A phenylalanine sat amid the helices of this binding site, with a glycine and leucines for neighbours and charged side chains a little farther out. The site belonged to a coiled-coil protein from Legionella, possibly just one domain of it, and the binder was a 93-residue miniprotein. Every structure here came from a model, and every effect on binding was predicted from those structures rather than measured.

The target sequence: MPLFTWGTLHEIGVVLSGWELNNLIKLNITLGSHFLNLENRLIAAEDEMQLLKQSNAQALTPEEQKRLEELKRTINNIDSEKKRCVPELNLISRLIETKKNQEQYWENLNLKKESQFNPGAGG

The starting binder: SKSDKKLQEKIVELVKELLKDKVKEEDITSLKYAFINTNDPELIKKRIKRIVRRNNPEDVSKFEELIKDDDLSAEEWKEILAELIEFFEKKQQ

That phenylalanine was the target's Phe35. The binder's second helix lay across it and reached the target's Leu36, Val86 and Leu89, while the third helix presented arginines to the target's Glu39, Glu46 and Asp79. Each round mutated the incumbent, the best design up to that point, and was judged against it.

Round one made the mutation Glu26→His in the binder's second helix, and it ranked worse. Histidine rested against the target's Lys83 as glutamate had, but the binder's Arg47 lost its hydrogen bond to the backbone of target Leu36. Giving up a negative charge beside a lysine may have been the cost.

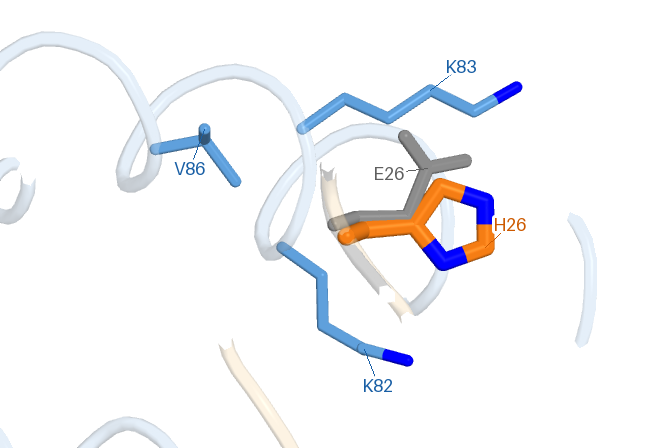
Glu26→His near target Lys82, Lys83 and Val86, with the old side chain gray, the new one orange and target residues blue. These views use one predicted model apiece and draw its polar contacts as dashes; the text follows the consensus of the predictions, so the two can differ.

Round two tried Glu26→Gly, and computed binding went down. With no side chain, the position left the target's Lys83 and only grazed its Phe35 and Glu39, while binder Arg50 came away from target Leu42. Glycine also tends to loosen a helix.

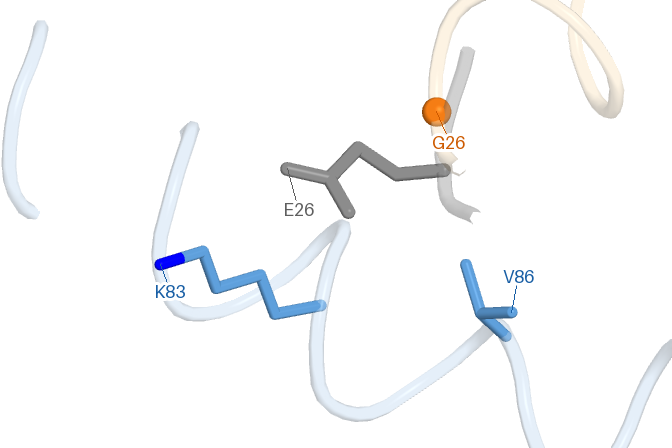
Glu26→Gly, with target Lys83 and Val86.

Next door, Glu25→His ranked worse in round three. The glutamate had lain against the target's Val86 and hydrogen-bonded to its Asn90. Histidine hardly reached the valine and lost the bond, suggesting that a ring was a poor substitute for the flexible acid.

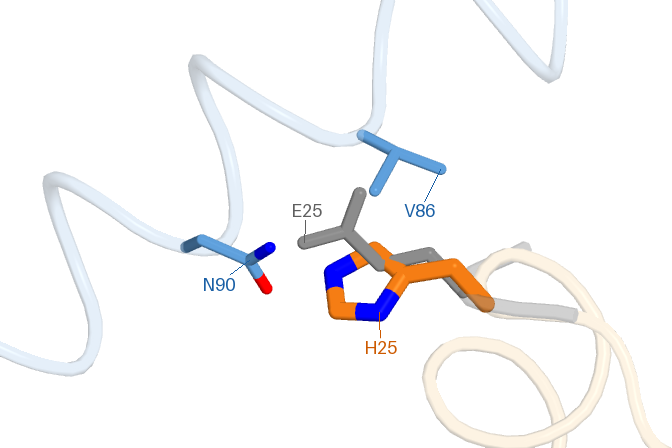
Glu25→His, with target Val86 and Asn90.

Round four combined Glu26→Tyr, Tyr33→Ser, Asn37→Trp and Arg54→His, and ranked far worse. The model could not place this binder reliably. Previously, its Tyr33 had covered the target's Gly32, Leu36 and Leu89, and its Asn37 had hydrogen-bonded to target Ser33 and the Ile29 backbone. No single mutation could be blamed.

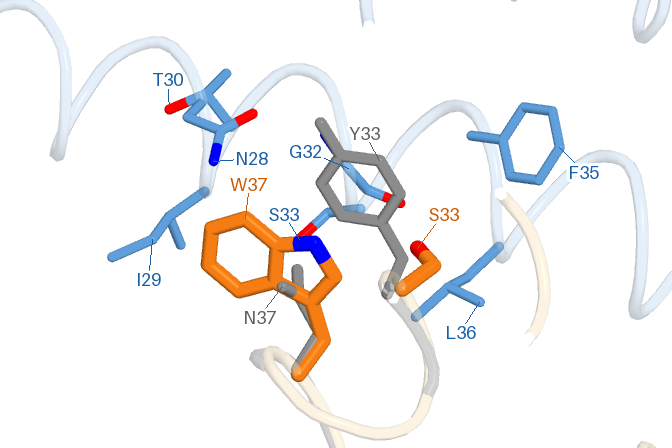
Tyr33→Ser and Asn37→Trp laid onto the earlier design's pose, near target Asn28, Ile29, Gly32, Ser33 and Leu36.

With Tyr33→Lys, in round five, predicted binding fell. This second-helix lysine kept the hydrogen bond to target Asn28 and still lay against Gly32, Leu36 and Leu89, though it no longer packed against the asparagine. A flexible, charged chain probably suited this largely nonpolar patch less well.

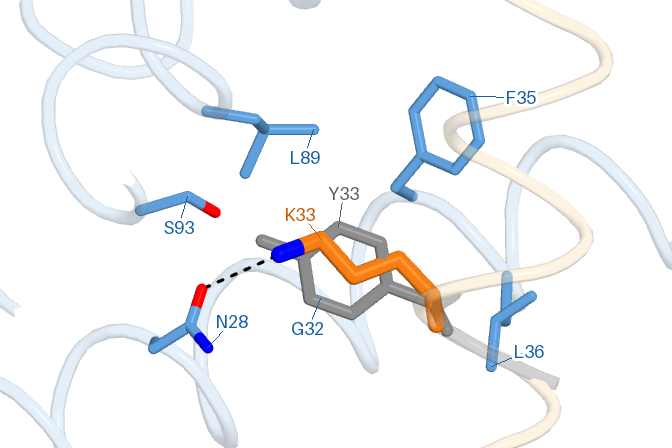
Tyr33→Lys, with target Asn28, Gly32, Phe35, Leu36 and Leu89.

Round six brought Glu25→Lys, Glu26→Phe, Ile36→Met and Lys46→Arg, and computed binding dropped sharply. No dependable pose emerged. The binder's Ile36 and Lys46 had only skimmed the target, so stripping both acids from beside the target's lysines was a plausible cause, though not an isolated one.

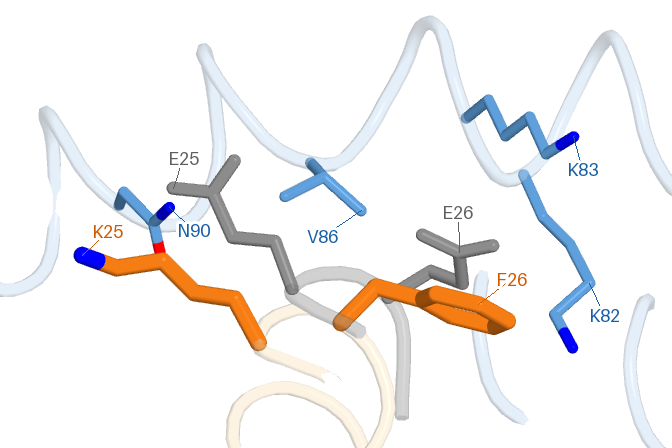
Glu26→Phe and Glu25→Lys, with target Lys82, Lys83, Val86 and Asn90.

Glu26→Tyr on its own ranked worse in round seven. The ring still leaned on target Lys83. On the third helix, the salt bridge to target Glu39 passed from binder Arg47 to Arg50, and Arg53 gained one with target Asp47. That reshuffling apparently did not make up for the missing acid.

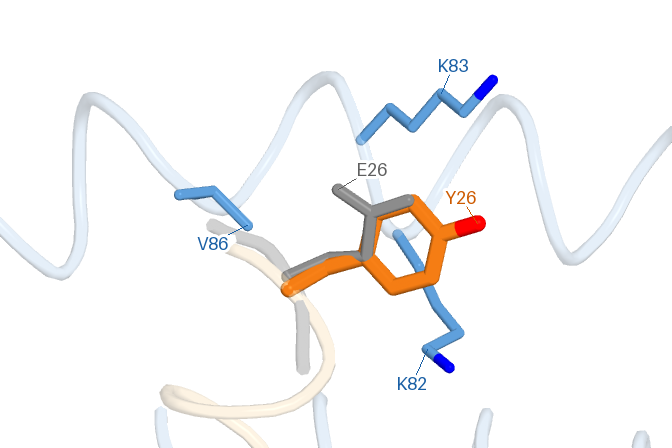
Glu26→Tyr, with target Lys82, Lys83 and Val86.

Round eight tried Tyr33→Val, and computed binding went up. Valine gave up the target's Asn28 and Leu89, kept Gly32 and Leu36, and picked up Phe35, while binder Thr29 took over the contact with Leu89. A compact hydrophobic group seemed to seat the helix better than either tyrosine or lysine. This design became the incumbent.

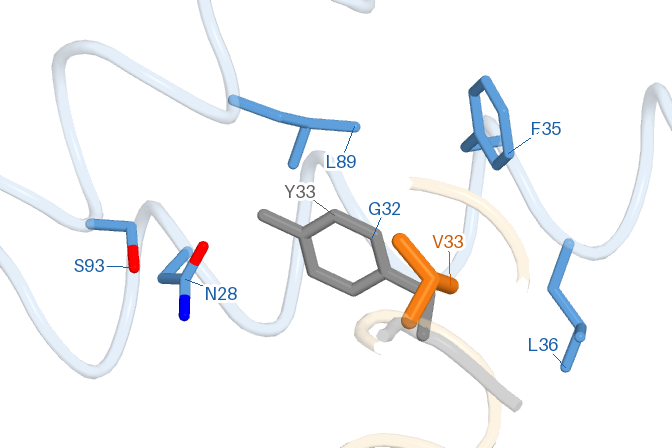
Tyr33→Val, with target Asn28, Gly32, Phe35, Leu36 and Leu89.

In round nine, Arg50→Tyr on the third helix left the ranking about level. Arginine had lain across the target's Leu42 and Ile43 and formed a salt bridge with Glu46, but sat near the like charge of Lys82. Tyrosine kept Ile43 and both packed against Glu46 and hydrogen-bonded to it. Relief from repulsion perhaps offset the lost bridge. The incumbent stayed.

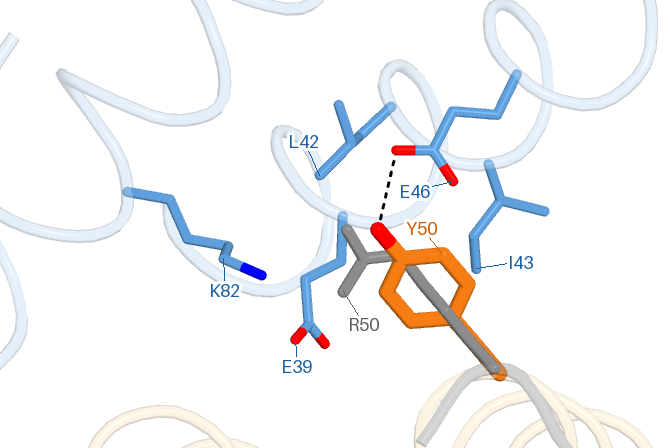
Arg50→Tyr, with target Glu39, Leu42, Ile43, Glu46 and Lys82.

Glu26→Gln, in round ten, ranked far worse. Glutamine traded the contact with target Lys83 for a hydrogen bond to Lys82, and binder Arg47 lost its backbone bond to target Leu36. Since the two side chains are nearly the same shape, charge looked important, even though the glutamate had been near the target's acidic Asp79.

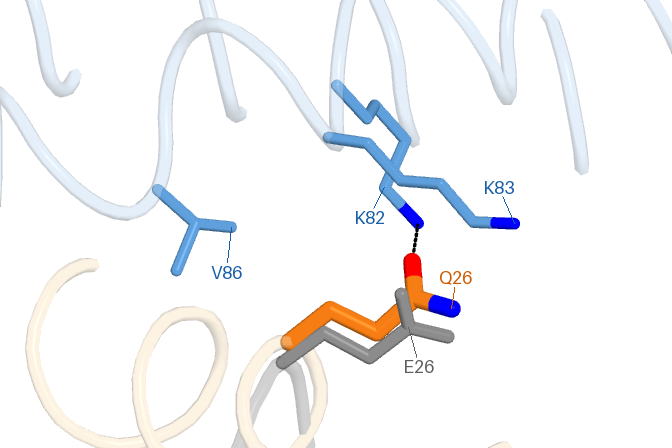
Glu26→Gln, with target Lys82, Lys83 and Val86.

Round eleven made Arg50→Gln, which lowered predicted binding. Glutamine touched target Ile43 and hydrogen-bonded to Glu46, but lost Leu42 and the salt bridge. New bridges from binder Arg54 to target Glu46 and Asp79 did not rescue it. Given the tyrosine result, this position seemed to need bulk as well as a polar tip.

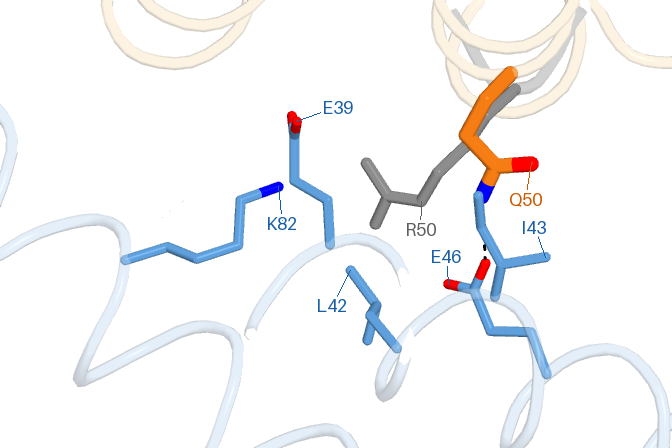
Arg50→Gln, with target Glu39, Leu42, Ile43, Glu46 and Lys82.

Round twelve joined Glu25→Val, Glu26→Met, Thr29→Phe and, in a loop, Thr38→Trp. The design ranked far worse, and its placement was uncertain. Binder Thr29 had nestled among the target's Phe35, Val86 and Leu89, where a ring might not fit, but both acids had also gone, so the causes could not be separated.

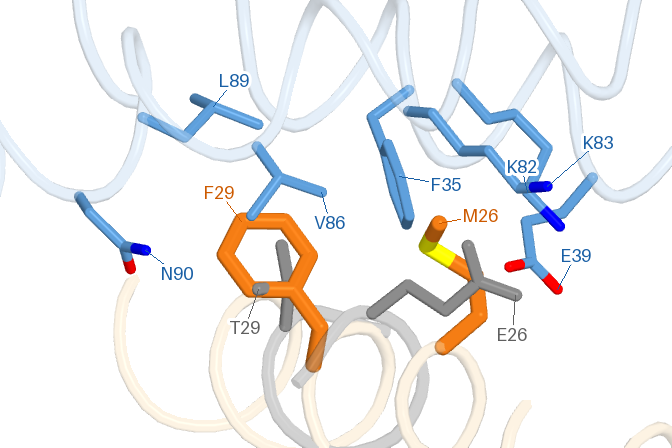
Glu26→Met and Thr29→Phe, with target Phe35, Lys82, Lys83, Val86 and Leu89.

Computed binding fell steeply with Glu26→Asn in round thirteen. There was no trustworthy pose to inspect. Asparagine is shorter than glutamate and neutral, so the result was consistent with a need for negative charge near the target's Lys83.

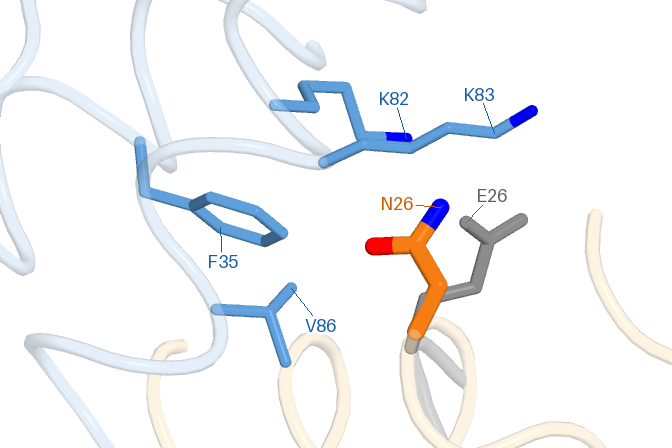
Glu26→Asn, with target Phe35, Lys82, Lys83 and Val86.

Round fourteen took Thr29→Arg, Ser30→Ala, Val33→Leu and Arg50→Tyr together, and ranked far worse. The model settled on no clear arrangement. The tyrosine had been tolerated alone, so suspicion fell on the second-helix mutations, which enlarged the residues facing target Phe35 and removed the hydroxyl that bonded to target Glu39.

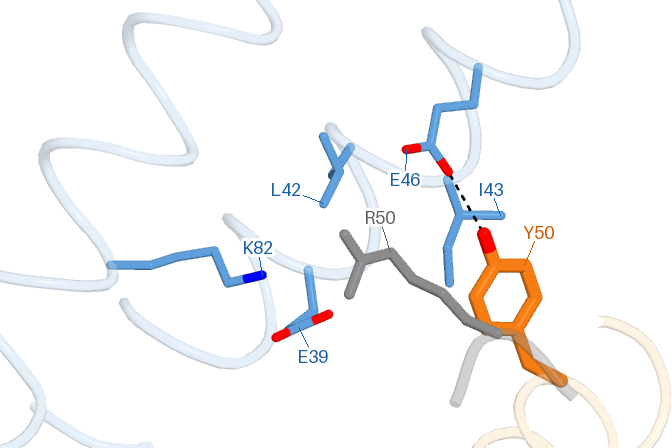
Arg50→Tyr, with target Glu39, Leu42, Ile43, Glu46 and Lys82.

In round fifteen, Glu26→Gln, Asn37→Arg, Arg50→Ile and Arg53→Met sent predicted binding far down. The binder had no convincing position on the target. The glutamine had already been very costly by itself, so little could be learned about the other mutations.

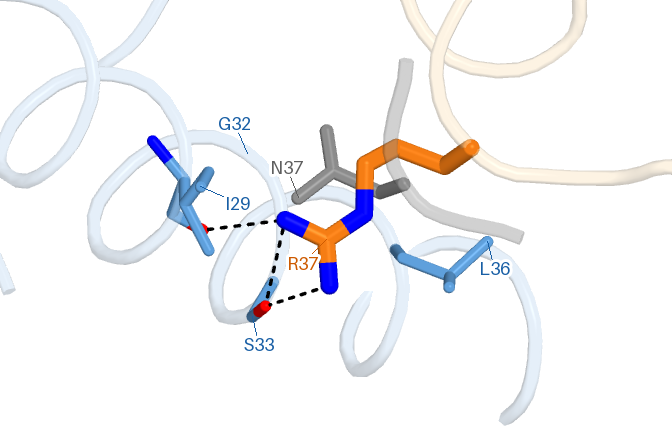
Asn37→Arg, with target Ile29, Gly32, Ser33 and Leu36.

Leu43→Gln, on the binder's third helix, ranked better in round sixteen. Both side chains merely brushed the target's Asn40, so the contacts did not explain the gain, although an amide is a natural neighbour for asparagine. The glutamine was carried forward in the new incumbent.

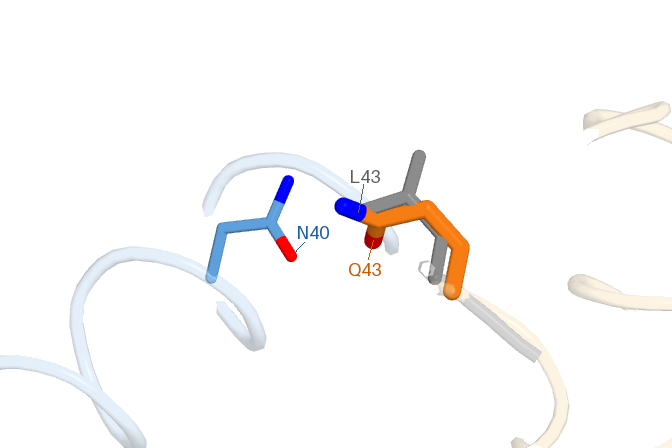
Leu43→Gln, with target Asn40.

Round seventeen combined Ile36→Glu, Asn37→Leu, Arg47→Ile and Lys91→Leu, and computed binding went up. On the second helix, Glu36 hydrogen-bonded to target Asn28, which isoleucine had scarcely touched, and Leu37 shed the asparagine's hydrogen bonds but stayed against target Gly32. On the third, Ile47 simply packed against target Glu39, giving up the arginine's salt bridge and its bonds to Leu36 and Asn40. Binder Arg50 now bridged to Glu39 instead, and binder Ser30 gained a bond to target Lys82. Position 91, in the fifth helix, had no lasting target contact before or after. All four mutations entered the incumbent, with the credit shared.

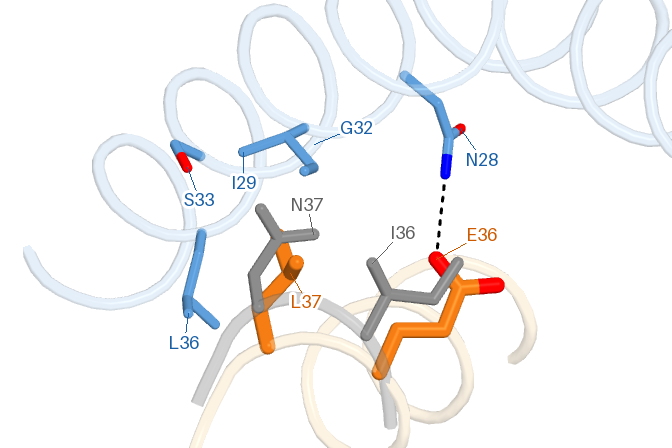
Asn37→Leu and Ile36→Glu, with target Asn28, Ile29, Gly32, Ser33 and Leu36.

Round eighteen tried Ala34→Arg, Glu36→Gln, Lys46→Met and Arg50→Leu, and ranked worse. The binder's Arg34 gained a salt bridge to target Glu39 and a hydrogen bond to Asn40, its Gln36 kept the bond to Asn28, and its Met46 still rested on Ile43. Leu50 held target Leu42 and Ile43 but lost Glu39 and Glu46, and binder Ser30 and Gln43 lost their bonds to target Lys82 and Asn40. Those losses may have outweighed the gains, though no mutation was tested alone.

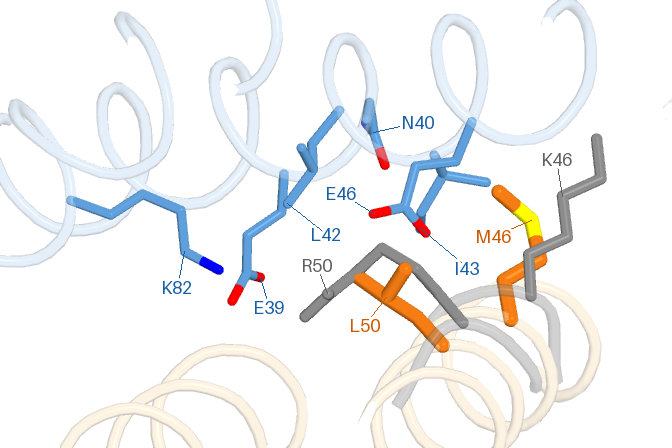
Arg50→Leu and Lys46→Met, with target Glu39, Asn40, Leu42, Ile43, Glu46 and Lys82.

The best design overall was therefore the one from round seventeen, carrying Tyr33→Val, Ile36→Glu, Asn37→Leu, Leu43→Gln, Arg47→Ile and Lys91→Leu. It ranked far better than the start, and its interface was predicted with confidence.

Its sequence: SKSDKKLQEKIVELVKELLKDKVKEEDITSLKVAFELTNDPEQIKKIIKRIVRRNNPEDVSKFEELIKDDDLSAEEWKEILAELIEFFEKLQQ

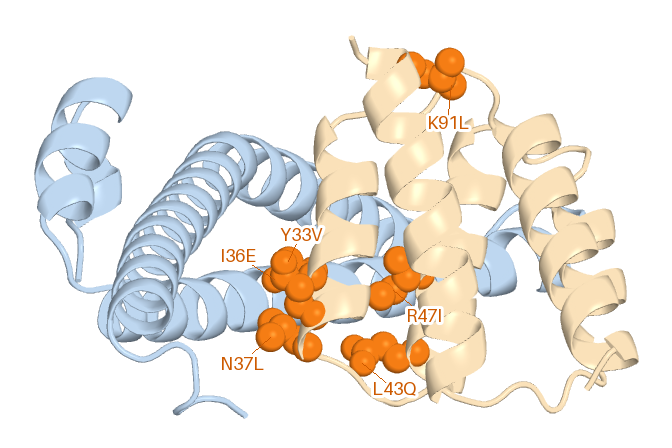
The whole final complex, with the target pale blue, the binder pale orange and side chains that differ from the start as orange spheres.

So what did this target want? The predictions favored compact side chains over its Gly32, Phe35, Leu36 and Val86, supplied by the binder's Val33 and Thr29. They favored glutamate at binder position 26, beside target Lys82 and Lys83, where every replacement ranked lower, and glutamate over histidine at 25. At binder position 50 they favored a large side chain with a polar end, arginine or tyrosine, across target Ile43 and Glu46.

Around that core, the best model had binder Ser30, Glu36 and Gln43 hydrogen-bonding to target Glu39, Asn28 and Asn40 respectively, and binder Arg53 and Arg54 pairing with target Asp47, Glu46 and Asp79. Its Leu37 and Ile47 added nonpolar packing, though neither was tested alone. The predictions argued against neutralizing binder position 26, putting lysine at 33 or shrinking 50 to glutamine, and, less certainly, against crowding position 29.